# Substitutions in a minibinder against a pentapeptide repeat-containing protein

The target was a pentapeptide repeat-containing protein.

Target sequence: MVIEAPRPPKLSLGDLVQGFLGDIGSEDFLEGMEFIDLDLAEADATQATFLDCRWANVNFGYADVPVDLTGARFSGTEITDCRADTWTMFRGNLLHTEISGTRIGAGVVYDSVWEKVRFTNCRISYLNLRGSKLTDVEFRDCKIDEIDLDRAKVSRVAFTGSSVGVFQCEGATLGNVDIRGLEPHRISGVHSLSGATIDDTQLMLFAELFASELGITVE

Starting binder sequence: MPGTITVERLERLVDNPEGFADLSDDELLHAKVLAAAAYFAGKPIGSPEEYFEAMDRERERLERRRR

The predicted pose of the binder on its target:
């Protein structure tokens, strides 16, 4: 059986106009801009749209001075070498977007819609995607301490060369979800793992994880 | 505010992990956000060992509620 791989994002960034902190505000529509070497502390970018943009070396928020991206949308956009203590973007959208070399403490991205998204060489401690819809999403060479897909609808997702410590998927619907190579130390939502793919080298690890979640003692 | 906790309360919970069982599901999710953000910012709340113990306690509570 051949699992369907996620389809990659397609970006066609042309000539970009330099963007500044003052250009970013709630409900703004920003297209064809590049934001470089910025610190967005305290910015209100709620429901903003960033179409065909590039972000490089940008701080998207501190734990004590967060940036609000609630309902925001990144489309056709490249995000490189950025960081956020907290990335607050629930009910937001990612479409045809690449994120690389980026470090995120907590991604608060529940009830979001992601389509054709690739994370490459990223570090994420906690990624809250509860209730979200993910289609064609790849994590490549990433380290994720905990991913929460509870109640999510997930189609064609892979974790290539990546690690996930805690995998939560209670109530999720999974289709073509490739978790081969992952060695989580905890899985939650075992009944919802229908549609995930593991390889035979993972079988013993996953047996132990299943027994643990089911309360079955192994001696 | 409903569904949120303060950093101060989270600090007390790390020192007294039995209290994690009293958090609502939304409060627990917020605690995870605060803890992950603080750890990443280089200002962890509590020790790493206490942090992992708190997460184990949270998982046990959620598993009981699913039953």
């Amino acid at each position: 059986m051949v699992i369907e791989a996620p389809r990659p994002p397609k970006l066609s960034l042309g000539d970009l106009v330099q963007g500044f902190l003052g250009d970013i505000g709630s409900e703004d529509f920003l297209e064809g801009m590049e934001f470089i070497d910025l610190d967005l502390a305290e910015a209100d970018a709620t429901q903003a749209t960033f179409l065909d943009c590039r972000w490089a070396n940008v701080n998207f928020g501190y734990a004590d001075v967060p940036v609000d991206l609630t309902g925001a949308r990144f489309s056709g956009t490249e995000i490189t070498d950025c960081r956020a203590d907290t990335w607050t973007m629930f009910r937001g959208n990612l479409l045809h977007t690449e994120i690389s070399g980026t470090r995120i403490g907590a991604g608060v991205v529940y009830d979001s819609v992601w389509e054709k998204v690739r994370f490459t060489n990223c570090r994420i401690s906690y990624l809250n995607l509860r209730g979200s819809k993910l289609t064609d999403v790849e994590f490549r060479d990433c380290k994720i301490d905990e991913i929460d897909l509870d109640r999510a609808k997930v189609s064609r997702v892979a974790f290539t060369g990546s690690s996930v410590g805690v995998f939560q998927c209670e109530g999720a619907t999974l289709g073509n979800v490739d978790i081969r190579g992952l060695e989580p130390h905890r899985i939650s939502g075992v009944h919802s793992l229908s549609g995930a793919t593991i390889d035979d080298t993972q079988l013993m690890l996953f047996a132990e994880l299943f027994a643990s979640e089911l309360g079955i003692t192994v001696e | 505010m409903p569904g949120t906790i303060t950093v101060e309360r989270l600090e007390r919970l790390v020192d007294n992990p039995e209290g994690f069982a009293d958090l609502s599901d939304d409060e627990l999710l917020h605690a995870k956000v605060l803890a992950a953000a603080a750890y990443f910012a280089g200002k962890p709340i509590g020790s790493p060992e206490e942090y992992f113990e708190a997460m184990d306690r949270e998982r046990e509570r959620l598993e009981r509620r699913r039953r």

Nothing was measured in the laboratory: every structure and every effect described here is a computational prediction.

## Helix 3 and the salt bridge to target R186

The first design carried L29K, in helix 3 of the binder, where the leucine had rested against target R130. It ranked lower than the starting sequence, which remained the working design. The model could not place the variant with confidence, so the lysine's contacts are unknown. A positive charge beside the arginine probably introduced repulsion where there had been nonpolar packing.

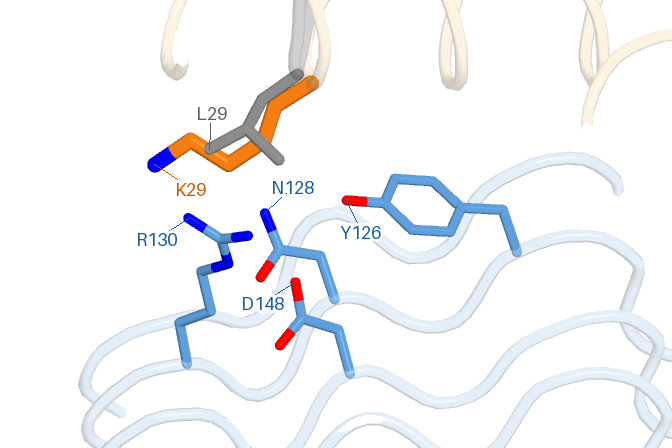
Binder substitution L29K, with the old side chain in gray, the new one in orange, and target Y126, N128, R130 and D148 in blue. In every panel, a dashed line is a polar contact in that particular model; the description keeps to bonds found in a majority of the models.

Further along helix 3, F40R replaced a ring that lay against target R103, I104 and G105. Predicted affinity fell sharply, and the substitution was discarded. No reliable binding geometry emerged, but a long, cationic side chain would plausibly be hard to accommodate next to target R103.

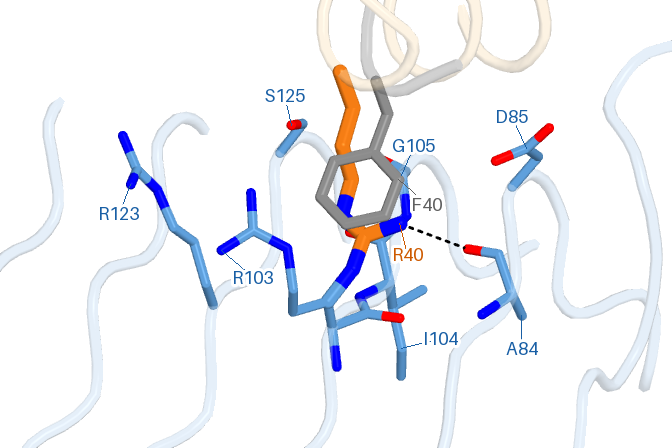
Binder substitution F40R, shown with target residues including D85, R103, I104 and G105.

V33Y/F40L exchanged the same phenylalanine for leucine and enlarged binder V33, which had nestled among target A106, V108 and Y126. The pair underperformed in silico and was not kept. Its placement on the target was uncertain. Tyrosine may have been too large for the valine's site, although the effects of the two substitutions could not be separated.

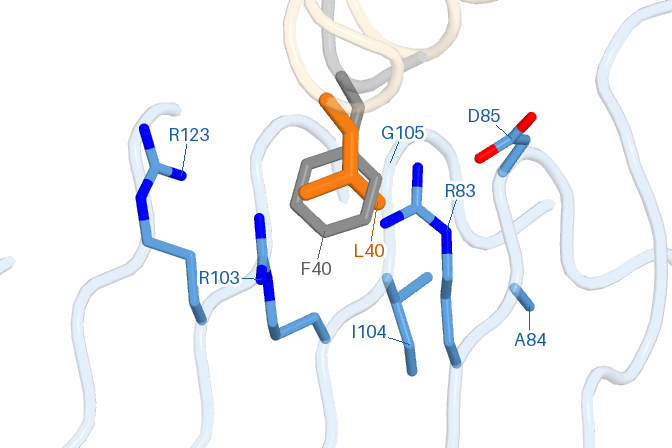
The F40L substitution of binder design V33Y/F40L, with target residues including R103, I104 and G105.

In helix 4, D56E lengthened an acidic side chain that formed a salt bridge with target R186. Predicted binding was essentially unchanged, and the working design retained aspartate. The glutamate preserved the bridge and also leaned against the arginine, suggesting that either acid could reach this flexible partner and that the extra methylene added little.

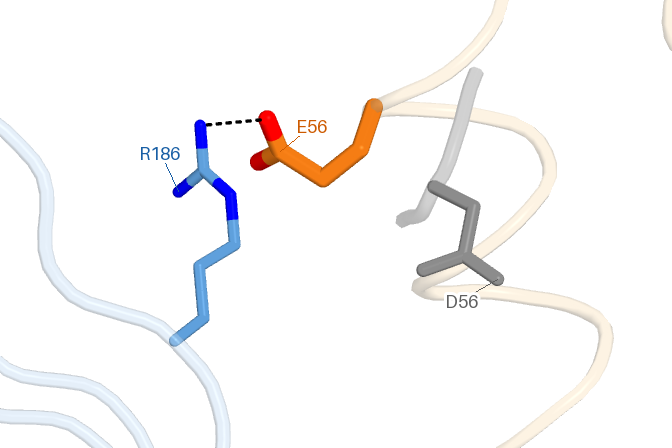
Binder substitution D56E beside target R186.

F40A cut the binder side chain that contacted target R103, I104 and G105 down to a methyl group. This design outperformed the starting sequence in silico and became the working design. The alanine only grazed target D85, R103 and G105, but new contacts appeared nearby, between binder A36 and target G105 and between binder A37 and target A63. Removing the ring may have let helix 3 settle more closely against the target. A side chain with contacts of its own can still keep its neighbours from making theirs.

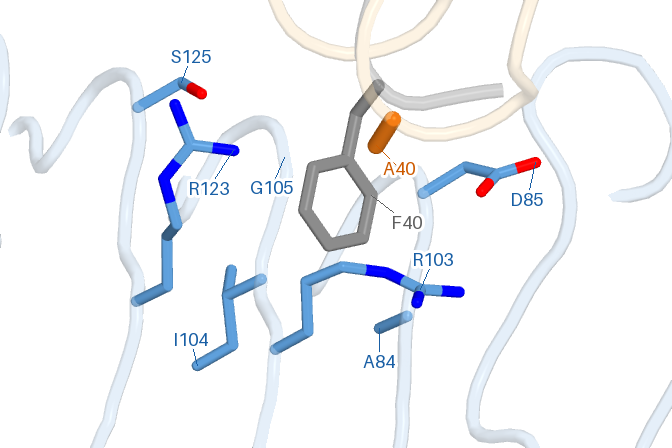
Binder substitution F40A, with target residues including D85, R103, I104 and G105.

A37I/A40K enlarged two alanines on that face of the binder: A37, which touched target A63 and D85, and A40, which lightly brushed target D85, R103 and G105. By the model, the variant was much less likely to bind, so both alanines stayed. It had no dependable bound structure. Added bulk could have held the helix off the surface, and the lysine could have been repelled by target R103, but neither substitution was tested alone.

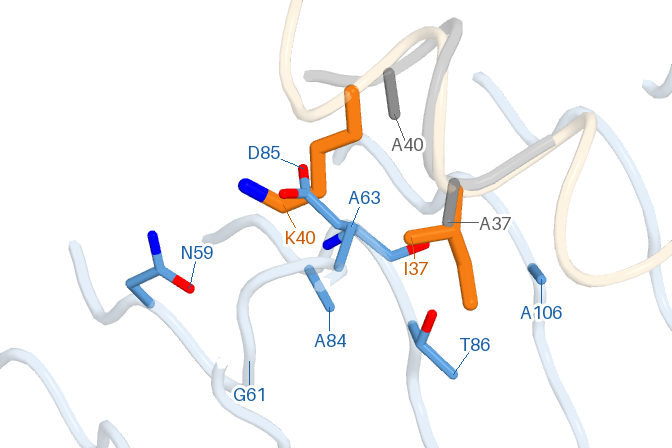
Binder substitutions A37I/A40K laid onto the earlier design's pose, with target residues including A63, D85, T86 and A106.

Y39F removed the hydroxyl from a helix 3 tyrosine that made only glancing contact with target R123 and S125. The design ranked about level with the working design, and tyrosine was retained. Phenylalanine skimmed the same residues, along with target R103. The hydroxyl therefore seemed to contribute little at this peripheral position.

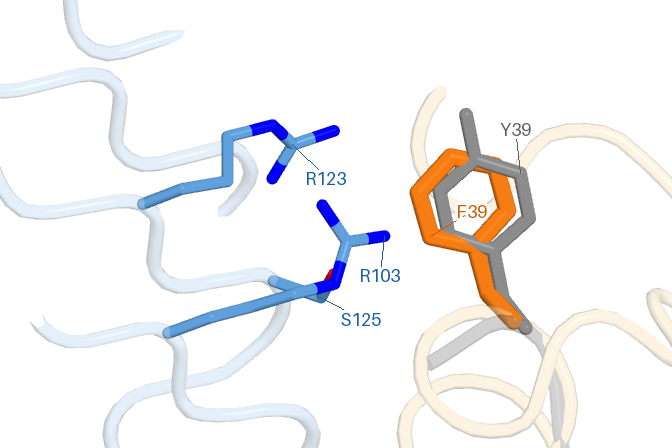
Binder substitution Y39F near target R103, R123 and S125.

L29I exchanged the binder leucine lying against target R130 for its β-branched isomer. Predicted affinity rose, and I29 joined A40 in the working design. Isoleucine kept the contact with R130, while binder E53 in helix 4 came to rest on target H185. Taken with L29K, this suggested a preference for a nonpolar side chain here. The advantage over leucine was less clear, and may have reflected a small shift in how the binder sat.

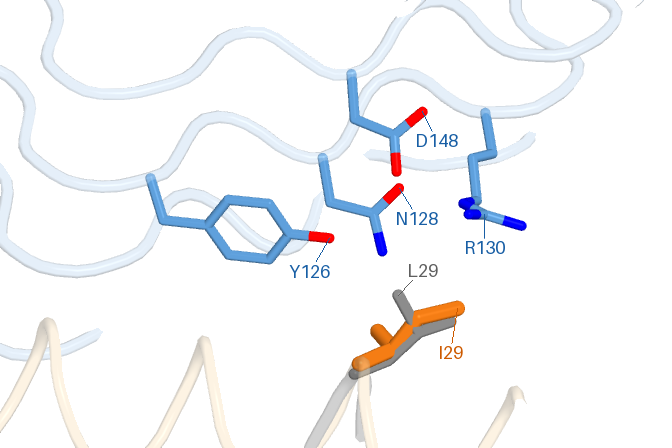
Binder substitution L29I, with target Y126, N128, R130 and D148.

## The surface around target A106, Y126 and E146

A36M/F52T/D56Y altered both contacting helices. Binder A36 had touched target A106, and binder F52 had covered target Y126 and E146. Binder D56 had paired with target R186 while lying near the like charge of target E146. The combination ranked lower and was set aside.

In the variant, M36 reached target S125 and Y126, while Y56 hydrogen-bonded to target E146 and Q168 and lay against V166 and R186. However, T52 scarcely reached target E146, and binder P48 lost contact with target S125 and D145. The new interactions apparently did not offset the lost packing and salt bridge, though no single substitution could be blamed.

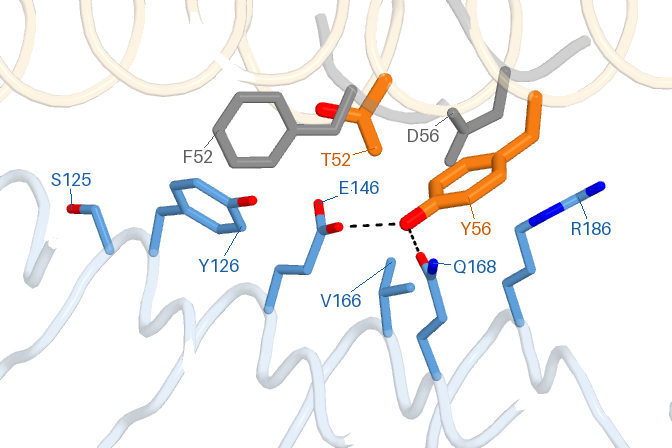
Binder substitutions F52T and D56Y, with target S125, Y126, E146, V166, Q168 and R186.

A36I changed only the helix 3 alanine facing target A106. Predicted binding was greatly reduced, and alanine was kept. The isoleucine contacted target G105 and A106, but in helix 4, binder P48 parted from target S125 and D145, and binder F52 from target E146. A side chain that branches so near the backbone may have acted as a wedge, keeping its local contacts while displacing the neighbouring helix.

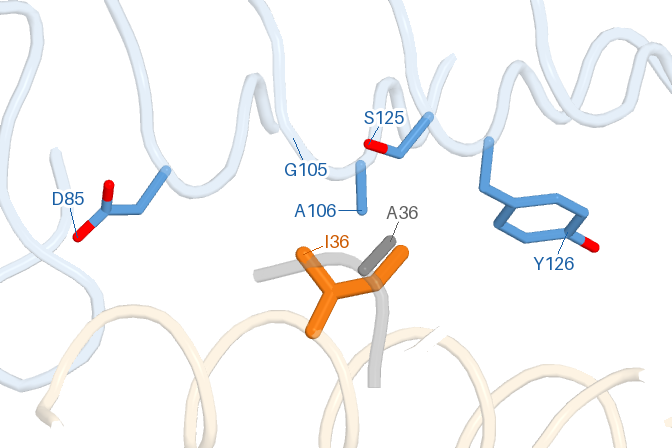
Binder substitution A36I, with target D85, G105, A106, S125 and Y126.

I29D/K32I/A40D spanned the contacting face of helix 3. Binder I29 had rested on target R130, and binder K32 had lain across target Y126 and formed a salt bridge with E146. Binder A40 had touched target D85 and made a backbone hydrogen bond to target R103. The design underperformed by a wide margin in silico and was dropped.

The model found no convincing placement for it. Isoleucine could not have preserved the salt bridge, and aspartate at position 40 would probably have faced the like charge of target D85. Any attraction between binder D29 and target R130 seemed insufficient to compensate, although the individual effects were unresolved.

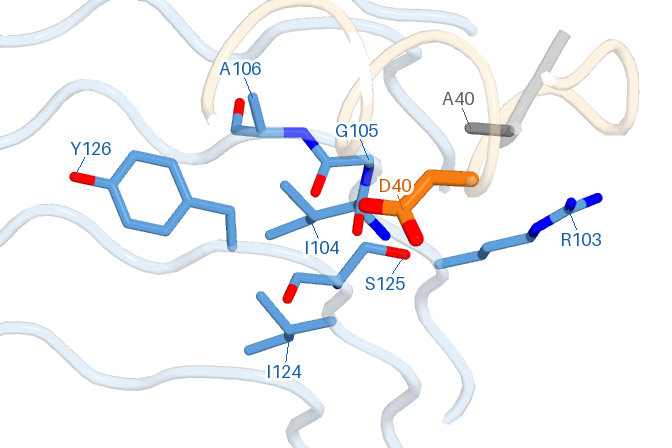
The A40D substitution of binder design I29D/K32I/A40D laid onto the earlier design's pose, with target residues including R103, I104, G105 and A106.

## The connecting loop and its flanking helices

K43E/P48L/R59E combined one substitution in the binder's loop with two in helix 4. Neither K43 nor R59 had a persistent target contact, whereas P48 sat against target S125 and D145. The variant ranked higher, and all three substitutions entered the working design.

The new E59 formed a salt bridge with target R186, L48 touched target D145, and E43 remained without a steady partner. Contacts of binder A40, F52 and E53 with target D85, Y126 and H185, respectively, were lost. Reversing a positive charge within reach of R186 was a plausible source of the gain, but no design isolated it.

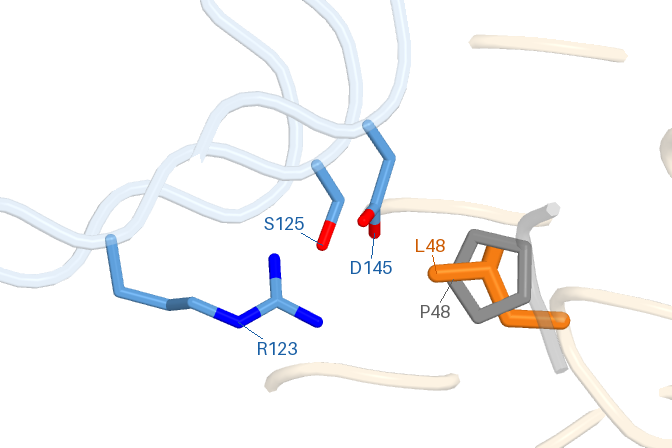
The P48L substitution of binder design K43E/P48L/R59E, with target R123, S125 and D145.

P44L/L62A replaced a loop proline and a helix 4 leucine, neither of which consistently touched the target. Predicted binding improved, and both substitutions were carried forward. The new residues made no lasting contact either. Elsewhere, binder A40 regained target D85, and binder F52 settled onto target S125 and Y126. Binder A36 lost a contact with target S125, and binder D56 and E59 lost their salt bridges to target R186. An indirect adjustment of the helices was possible, but the contacts did not clearly explain the gain or assign it to either substitution.

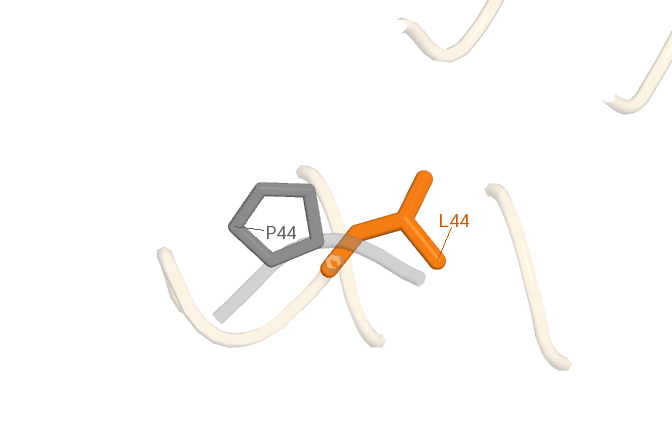
Binder substitution P44L, with no target residue close enough to be drawn.

In helix 3, A37L enlarged the alanine that lay against target D85. Predicted affinity dropped steeply, and the working design kept A37. The variant's position on the target could not be established. Leucine probably lacked room and would have pressed nonpolar bulk against a carboxylate, an interpretation also consistent with A37I/A40K.

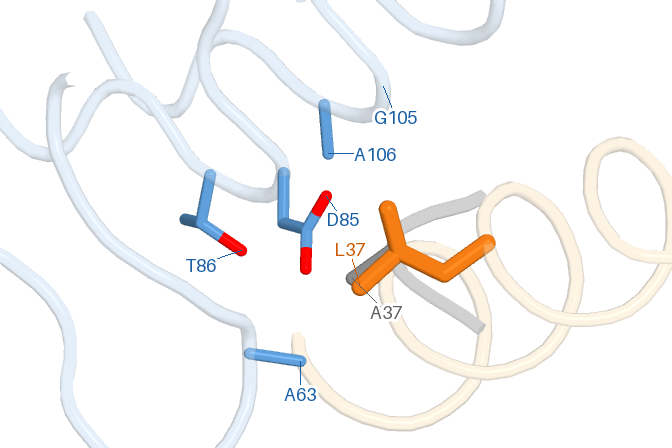
Binder substitution A37L, with target A63, D85, T86, G105 and A106.

E60R reversed the charge of a helix 4 glutamate that formed a salt bridge with target R186. The model judged this design less likely to bind, and glutamate was retained. The new arginine lay against R186, bringing two positive charges together. Binder D56 and E59 recovered their bridges to R186, and E59 moved clear of target D148 and D150, but these changes apparently did not make up for turning an attraction into a repulsion.

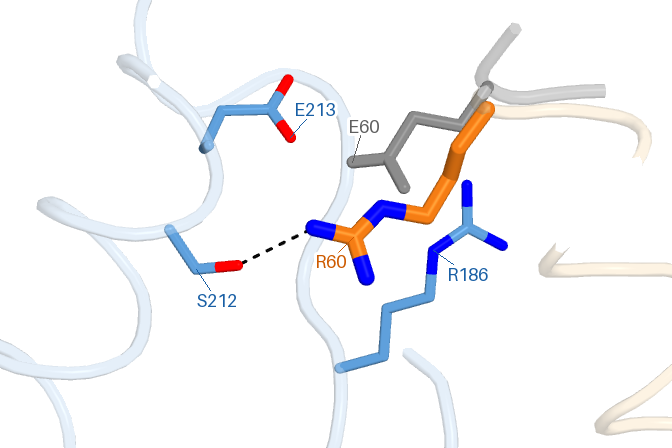
Binder substitution E60R, with target R186, S212 and E213.

## The interface as a whole

The best design overall was L29I/F40A/K43E/P44L/P48L/R59E/L62A. It ranked far higher than the starting sequence, and its interface was predicted with confidence.

Final binder sequence: MPGTITVERLERLVDNPEGFADLSDDELIHAKVLAAAAYAAGELIGSLEEYFEAMDREEERAERRRR

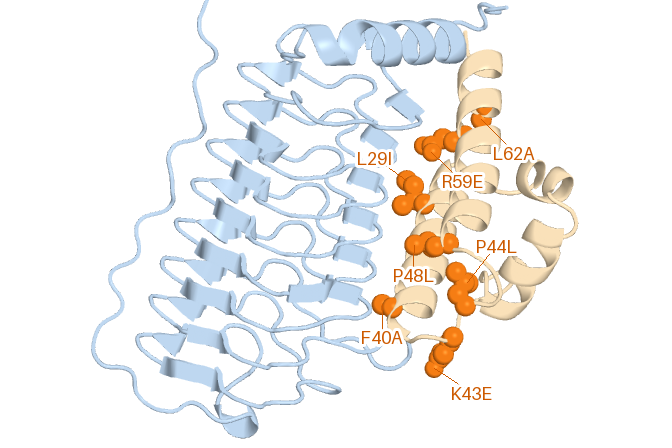
The whole final complex, with the target in pale blue, the binder in pale orange, and side chains that differ from the start as orange spheres.

The predictions favored a helix 3 with small side chains where it crossed target D85 and A106, namely alanine at binder positions 36, 37 and 40. Alanine outranked phenylalanine at 40, and every design that enlarged 36 or 37 ranked lower. Earlier in the helix, they favored nonpolar I29 against target R130. Binder V33 remained among target A106, V108 and Y126, and binder K32 lay over Y126, with a salt bridge to target E146 and a hydrogen bond to Q168. Positions 32 and 33 were changed only in combinations, so their requirements are less certain.

On helix 4, the favored design held aromatic F52 against target S125, Y126 and E146, and presented acids to the target's arginines, with binder E60 bridging to R186 and binder E59 to R130. Charge matching was imperfect: binder D56, E59 and E63 lay near target acids, and binder R57 near target R186. The substitutions at binder positions 43, 44, 48, 59 and 62 were supported only as groups, one of which acted without steady target contact.

Overall, the predictions favored a close-fitting alanine face flanked by nonpolar packing and salt bridges. They disfavored bulk at binder positions 36, 37 and 40, and positive charge at positions 29, 40 and 60, which faced target R130, R103 and R186, respectively.